# Designing an antibody against a Desulfobacterales monooxygenase

The target is a protein from Desulfobacterales annotated as an antibiotic biosynthesis monooxygenase. The binding site spans a strand near its C-terminus and the neighboring helices, mixing acidic and hydrophobic side chains.

Target sequence: MVGLELRILLEKEKRKEFLQAFDLLSKPQDKNDACVQKTLYENVGEDGRFIWVERWKDLKALKNYLISDHYRSLLGVIEVLGELEDMQLVEFKASFDH

The binder is an antibody Fv, numbered sequentially along each chain.

Starting design: VH: EVQLVESGGGLVQPGGSLRLSCAASGFDGILFWVHWVRQAPGKGLEWVARIIYQAQSARYADSVKGRFTISADTSKNTAYLQMNSLRAEDTAVYYCSRYININNKISDVWGQGTLVTVSS VL: DIQMTQSPSSLSASVGDRVTITCRASQDITNKLAWYQQKPGKAPKLLIYSTSSLQSGVPSRFSGSRSGTDFTLTISSLQPEDFATYYCQQHRGSKWTFGQGTKVEIK

A model of the two together, with the target as the first chain:
């Protein structure tokens, strides 16, 4: 299982519009979705900062998503309303590891 | 292993145009971000532009905004920097750099640079 | 835009010296500060990212630290291969900003 994390900075005035766009973009549109989770986190200690988290079954599915029109739309919304601060790939490890 | 090769530099008169290419090999080097960074002779590094490769989402330094356009062709694993209305102060070695972040560890790959000279 | 003010612009040092280079951000960048080494005719090489994380293959004599918006690169015992120009770079978000550079020369 792999994750995509997008760290997003918004101006205060854009928060409501971003949350509305998130609701629209988080709805499943794919048929054969290998996407296990899409979740938005707001950083309580740092105003205007969000983490958009997606979890995918495997790297191949994630790579196919990263070239999709849906991902292009997501990045478009982020870059219009705010700024993408960081984008990272996260490898999900089993909870018991040693 | 990802490698980046810049090309398209050369001598051009002020007001002219050039198109730089940044070709990636070894697949993984272009999944996230591609940056252009330039260095004038004897000077420091200056960020120019970046694209999020898959989505062609671009940002520019104020010094080049409106004159330069960054783009990418995913089918060729290549990013481009179209430079228009060139000025003498645009004379520099232009590097492309690939940024990828995996588990909070940054992968850093740079090309060897291509020289752009803007001179009467 | 975020400005990075790097100092000193140059320094002279001997092999074995402890070298300290500082960089100040014009606003909060969290820990998103990187250090690069560049030798003449070569592309920059990443040494440290996220303030203090050593890039793979970088010797442990390189270290980074932060106090607020002030960031420090330290070379604990300078080696002959460390004579180069060093740049700090903020990497908070997509618009990178570099410091002016510090040239480390042999004394």
């Amino acid at each position: 299982m792999v994750g995509l994390e997008l760290r997003i900075l918004l101006e205060k005035e854009k928060r409501k519009e971003f949350l509305q766009a998130f609701d629209l973009l988080s709805k499943p549109q794919d048929k054969n979705d290998a996407c296990v989770q899409k979740t938005l986190y707001e950083n309580v200690g740092e105003d205007g900062r969000f983490i958009w988290v997606e979890r995918w079954k495997d790297l191949k599915a994630l790579k196919n998503y990263l070239i999709s029109d849906h991902y292009r739309s997501l990045l478009g919304v982020i870059e219009v309303l705010g700024e993408l601060e960081d984008m990272q790939l996260v490898e999900f490890k089993a909870s018991f590891d040693h | 292993e990802v490698q980046l090769v810049e090309s398209g530099g050369g001598l051009v008169q002020p007001g002219g145009s050039l198109r730089l290419s940044c070709a990636a090999s070894g697949f993984d080097g272009i999944l996230f971000w591609v940056h252009w960074v330039r260095q004038a002779p004897g000077k420091g590094l200056e960020w120019v532009a970046r694209i999020i490769y898959q989505a062609q989402s671009a940002r520019y330094a104020d010094s080049v905004k409106g004159r330069f356009t960054i783009s990418a062709d995913t089918s060729k694993n290549t990013a481009y920097l179209q430079m228009n209305s060139l000025r003498a102060e645009d004379t520099a070695v232009y590097y492309c750099s690939r940024y990828i972040n995996i588990n909070n560890k940054i992968s850093d790959v740079w090309g060897q640079g291509t020289l752009v000279t803007v001179s009467s | 835009d975020i400005q990075m003010t790097q100092s000193p612009s140059s320094l002279s040092a001997s092999v074995g010296d402890r070298v300290t280079i500082t960089c100040r951000a014009s606003q909060d960048i969290t820990n998103k500060l990187a250090w690069y080494q560049q030798k003449p005719g070569k592309a920059p090489k990443l040494l440290i990212y996220s303030t203090s994380s050593l890039q793979s293959g970088v010797p442990s004599r390189f270290s980074g630290s932060r106090s607020g918006t002030d960031f420090t690169l330290t070379i604990s015992s300078l080696q002959p291969e460390d004579f180069a120009t060093y740049y700090c770079q903020q990497h908070r978000g997509s618009k990178w900003t570099f410091g002016q550079g510090t040239k480390v020369e042999i004394k």

All structures and outcomes here are computed, so experiments could show something different. Each variant is compared with the parent sequence, meaning the best design so far.

## The target's strand and helices

Heavy-chain Asn101 hydrogen-bonds to target Asp86, rests against Gln88 and pairs backbones with Leu89. Heavy-chain Asn103 bonds to the backbones of Leu89 and Glu91. Is changing asparagine 101 to arginine and asparagine 103 to valine predicted to be beneficial, detrimental or neutral?

Neutral. Arg101 gains a salt bridge to Asp86 and a hydrogen bond to Gln88, but its backbone pairing disappears, as does the bond to Glu91. Gains and losses may cancel.

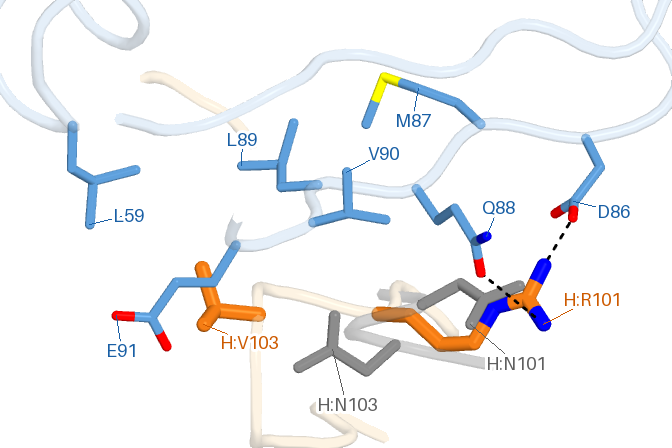
Heavy-chain asparagine 101 to arginine and asparagine 103 to valine beside target Asp86, Gln88, Leu89 and Glu91, with old side chains gray, new ones orange and target residues blue. In every panel, a dashed line is a polar contact in that particular model; the text goes by what most predictions agree on, which may be fewer bonds.

Heavy-chain Phe32 lies against target Met87 and Leu89, and heavy-chain Gln54 against Leu66. Does changing phenylalanine 32 to tyrosine and glutamine 54 to serine tighten predicted binding?

No, it is essentially unchanged. Tyr32 also reaches Leu66, while Ser54 touches Ile67 and forms hydrogen bonds with Leu66 and Arg72. These added contacts bring no evident benefit.

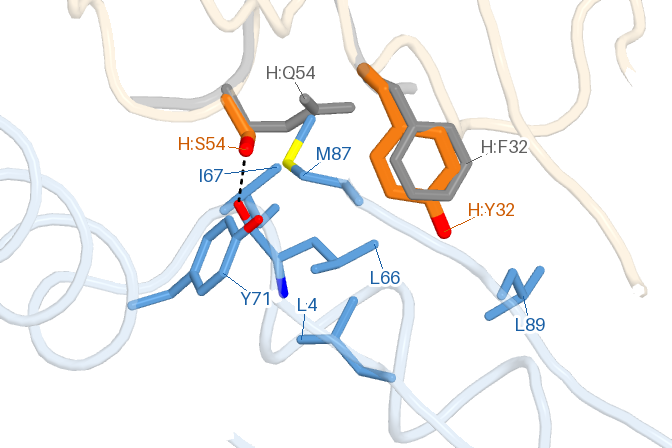
Heavy-chain phenylalanine 32 to tyrosine and glutamine 54 to serine, with target Leu66, Ile67, Met87 and Leu89.

Heavy-chain Arg50 forms a salt bridge with target Glu79. Light-chain Arg92 forms one with Glu85, though it sits near the target's Arg49. Does changing arginine 50 to alanine and arginine 92 to asparagine cost affinity?

Yes, predicted affinity falls. Neither replacement holds a steady contact, and the hydrogen bonds from heavy-chain Arg59 to Glu79's backbone and light-chain Ser94 to Glu83 vanish. Removing positive charge from this acidic surface probably hurts, though neither change can be blamed alone.

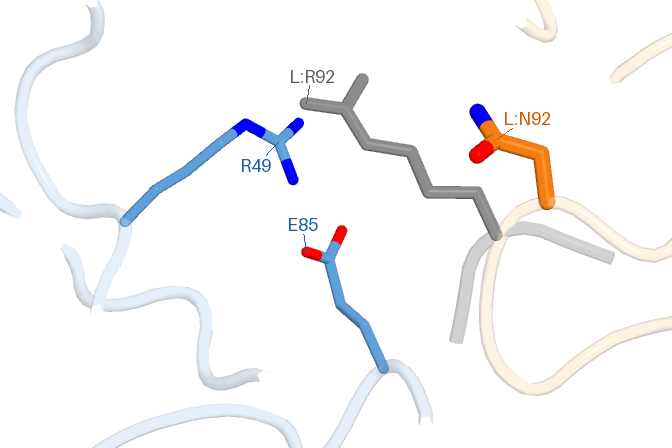
Light-chain arginine 92 to asparagine, with target Arg49 and Glu85.

Heavy-chain Tyr99 hydrogen-bonds to target Asp86. Does tyrosine 99 to phenylalanine help, harm or make no difference?

It makes no real difference in the prediction. Lacking the hydroxyl, Phe99 has no steady target contact, which suggests that the bond contributes little.

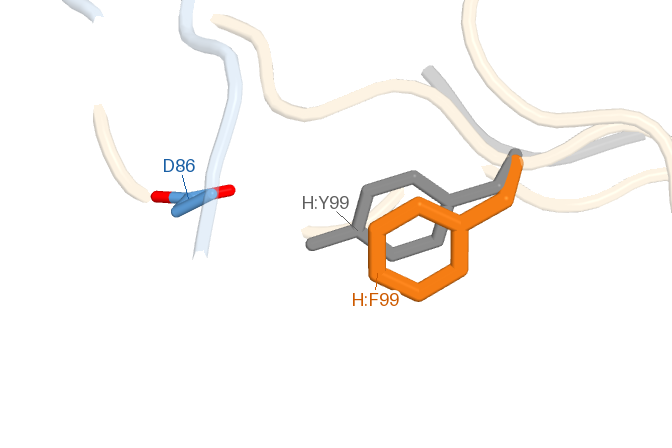
Heavy-chain tyrosine 99 to phenylalanine, with target Asp86.

Light-chain Ser94 hydrogen-bonds through its backbone to target Glu83. Is the serine 94 to leucine variant expected to bind more tightly?

No, about equally. Leu94 settles against Leu84 and gives up the hydrogen bond, apparently an even trade. The starting design remains the parent sequence.

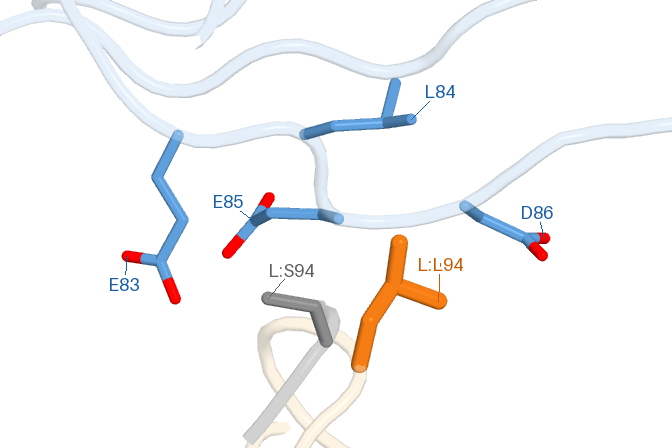
Light-chain serine 94 to leucine, with target Glu83 and Leu84.

## The acidic stretch and its surroundings

Heavy-chain Asn101 still touches target Asp86, Gln88 and Leu89. Does asparagine 101 to aspartate lose affinity?

No, it gains predicted affinity, and the change is carried forward. Asp101 keeps the backbone pairing with Leu89 and adds a hydrogen bond to Gln88, while heavy-chain Ile52 comes against Glu79 and Leu84. Yet the aspartate sits near the like-charged Asp86, and the Arg101 variant made similar gains without benefit, so the contacts do not clearly explain the improvement.

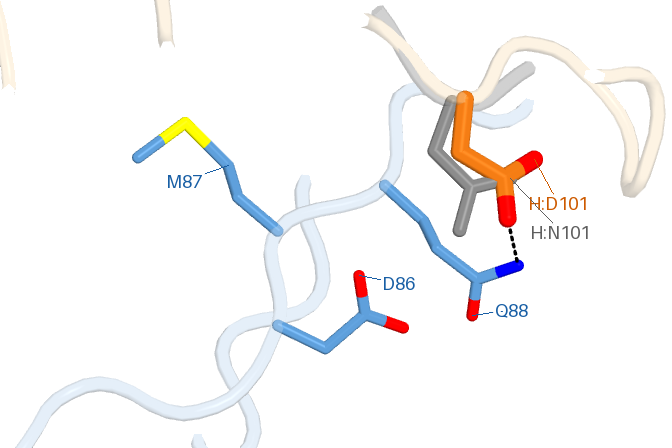
Heavy-chain asparagine 101 to aspartate, with target Asp86, Met87 and Gln88.

Heavy-chain Leu31 has no steady target contact, and light-chain Gly93 only grazes Glu83 and Glu85. What is the predicted effect of leucine 31 to isoleucine together with glycine 93 to arginine?

It is beneficial, and both changes enter the parent sequence. Ile31 makes no steady contact either. Arg93 lies against Leu9 and Glu85 and forms salt bridges with Glu83 and Glu85, despite the nearby target Arg49. Charge pairing is a plausible reason, but this variant cannot separate the changes.

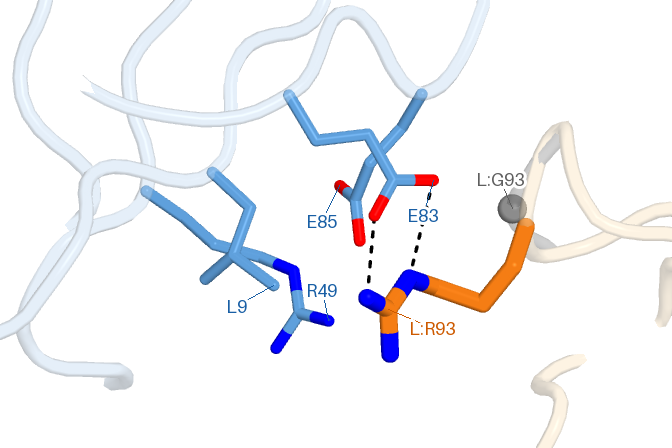
Light-chain glycine 93 to arginine, with target Leu9, Arg49, Glu83 and Glu85.

Heavy-chain Ile30 rests on target Lys63 and Leu66. Does isoleucine 30 to leucine strengthen binding?

No, modelled binding stays level. Leu30 keeps Lys63 and exchanges Leu66 for Leu89, so a similar side chain seems to find a similar fit.

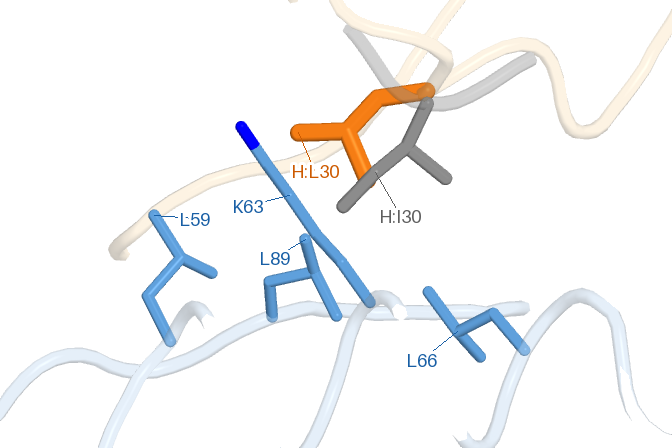
Heavy-chain isoleucine 30 to leucine, with target Lys63, Leu66 and Leu89.

Heavy-chain Asn104 hydrogen-bonds to target Gln88. Does asparagine 104 to arginine sacrifice affinity?

No, predicted affinity is preserved. Arg104 finds no steady partner, implying that the bond is dispensable.

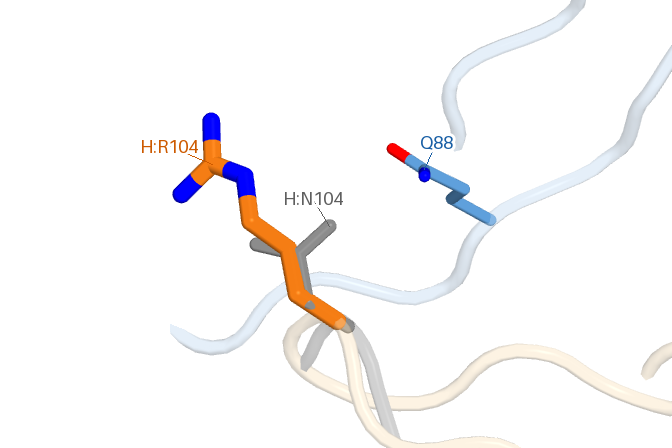
Heavy-chain asparagine 104 to arginine, with target Gln88.

Light-chain Arg93 touches target Leu9 and pairs with Glu83 and Glu85. Is arginine 93 to tyrosine beneficial, detrimental or neutral?

Detrimental, according to the prediction. Tyr93 only leans on Glu85, and although light-chain Arg92 regains a salt bridge there, it does not make up the loss. This single change supports the inference that the glutamates favor a long, positive side chain at position 93.

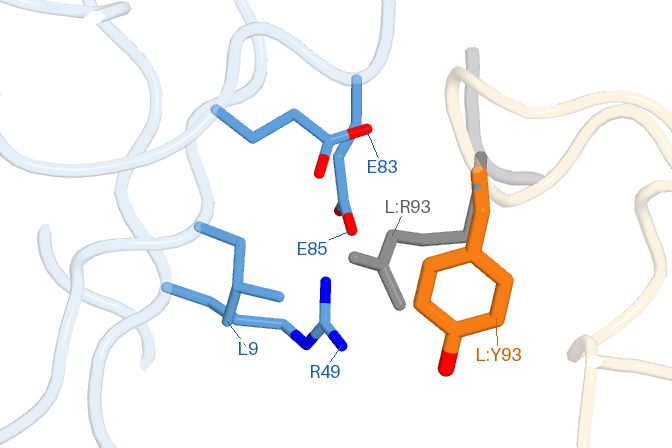
Light-chain arginine 93 to tyrosine, with target Leu9, Glu83 and Glu85.

## The strand's end and the rim

Heavy-chain Asn103 pairs backbones with target Leu89, touches Val90 and Glu91, and bonds to Glu91's backbone. Does the asparagine 103 to methionine variant bind more tightly?

Yes, it is predicted to, and it becomes the parent sequence. Met103 keeps the backbone pairing and lies across Val2, Leu89, Val90 and Glu91. Its long, flexible side chain probably covers hydrophobic surface that polar asparagine and the shorter valine cannot. Heavy-chain Ile100 also meets Met87, and Asp101 no longer crowds Asp86.

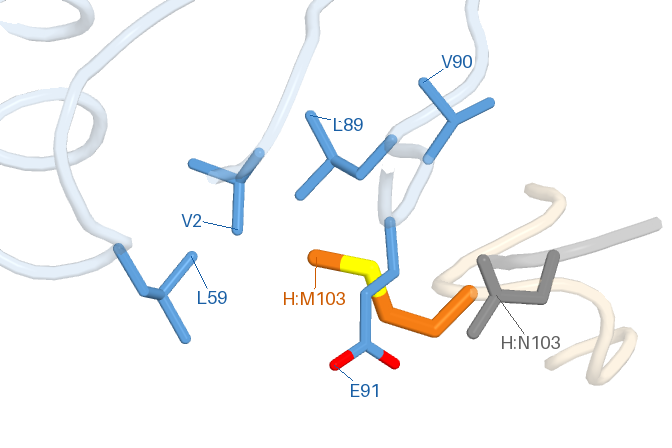
Heavy-chain asparagine 103 to methionine, with target Val2, Leu89, Val90 and Glu91.

Heavy-chain Asp101 rests on and hydrogen-bonds to target Gln88, and pairs backbones with Leu89. Does aspartate 101 to arginine lose affinity?

No, computed affinity holds. Arg101 drops the hydrogen bond to Gln88 but keeps the packing and backbone pairing. Since opposite charges fare alike, charge alone is unlikely to explain aspartate's earlier gain.

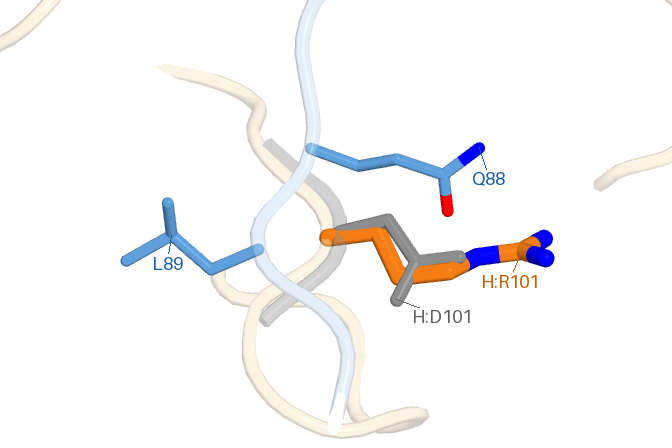
Heavy-chain aspartate 101 to arginine, with target Gln88 and Leu89.

Light-chain Lys95 just brushes target Glu83. Is lysine 95 to arginine helpful, harmful or neutral?

It is predicted to be neutral. Arg95 has the same charge and the same slight contact, so there is presumably little to gain.

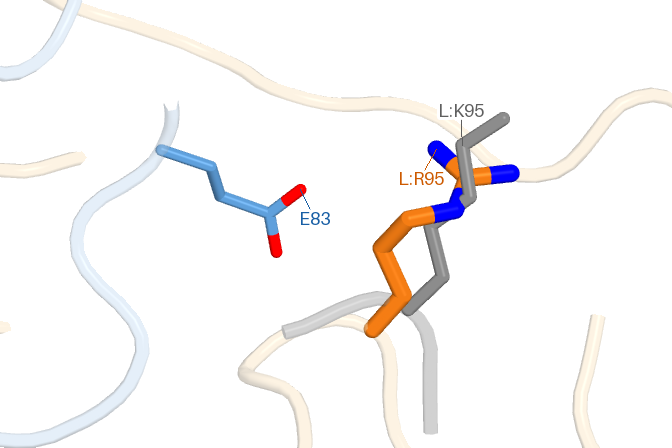
Light-chain lysine 95 to arginine, with target Glu83.

Light-chain Thr30 makes marginal contact with target Glu46. Does threonine 30 to serine tighten binding?

No, expected binding is much the same. Ser30 has no steady contact, consistent with a peripheral position.

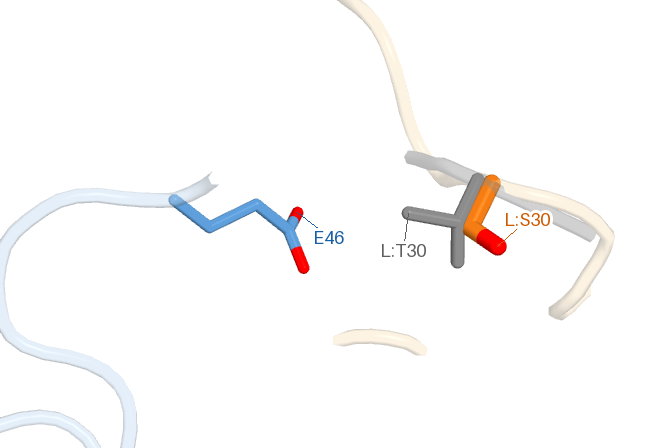
Light-chain threonine 30 to serine, with target Glu46.

Heavy-chain Gln54 hydrogen-bonds with target Leu66 and Arg72 and rests on Tyr71. Light-chain Lys32 sits near the like-charged target Arg7. Does changing glutamine 54 to serine and lysine 32 to aspartate cost affinity?

Yes, predicted affinity drops. Asp32 forms a salt bridge with Arg7, but Ser54 has no steady contact, light-chain Arg92 moves close to Arg7, and light-chain Ser94 loses its backbone bond to Glu83. Serine was tolerated earlier, so the cause could be the aspartate, the different parent sequence or the combination.

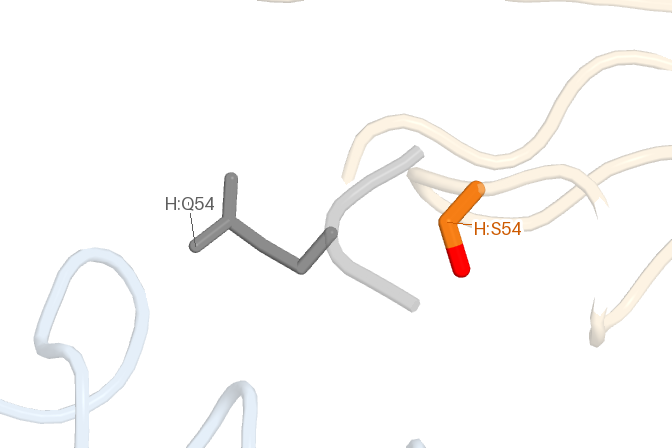
Heavy-chain glutamine 54 to serine, with the old binder laid onto the new pose and no target residue close enough to draw.

## The whole interface

The best design carries heavy-chain Ile31, Asp101 and Met103 and light-chain Arg93. It is predicted to bind far better than the starting design, with a confidently modelled interface.

Final design: VH: EVQLVESGGGLVQPGGSLRLSCAASGFDGIIFWVHWVRQAPGKGLEWVARIIYQAQSARYADSVKGRFTISADTSKNTAYLQMNSLRAEDTAVYYCSRYIDIMNKISDVWGQGTLVTVSS VL: DIQMTQSPSSLSASVGDRVTITCRASQDITNKLAWYQQKPGKAPKLLIYSTSSLQSGVPSRFSGSRSGTDFTLTISSLQPEDFATYYCQQHRRSKWTFGQGTKVEIK

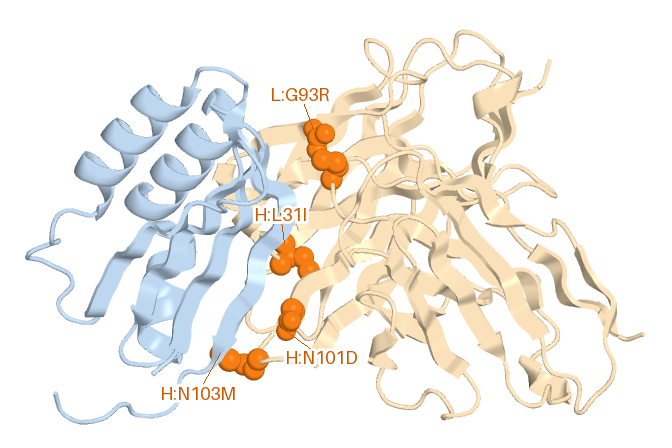
The final complex, with the target pale blue, the binder pale orange and side chains that differ from the start as orange spheres.

The predictions favor a binder that follows the target's strand. Heavy-chain positions 101 and 103 pair backbones with Leu89, with aspartate or arginine at 101 and a long hydrophobic side chain at 103 reaching Val2 and Val90. Heavy-chain Phe32, Trp33, Ile52 and Ile100 cover the patch formed by Leu66, Leu84, Met87 and Leu89, while Gln54 meets the helices.

The target's glutamates favor positive partners: heavy-chain Arg50 and Arg59 at Glu79, and light-chain Arg93 at Glu83 and Glu85. The predictions argue against tyrosine at light-chain 93, against removing heavy-chain Arg50 and light-chain Arg92 together, and against combining heavy-chain Ser54 with light-chain Asp32. Conservative changes at the rim offer little, and a new salt bridge alone does not ensure better predicted binding.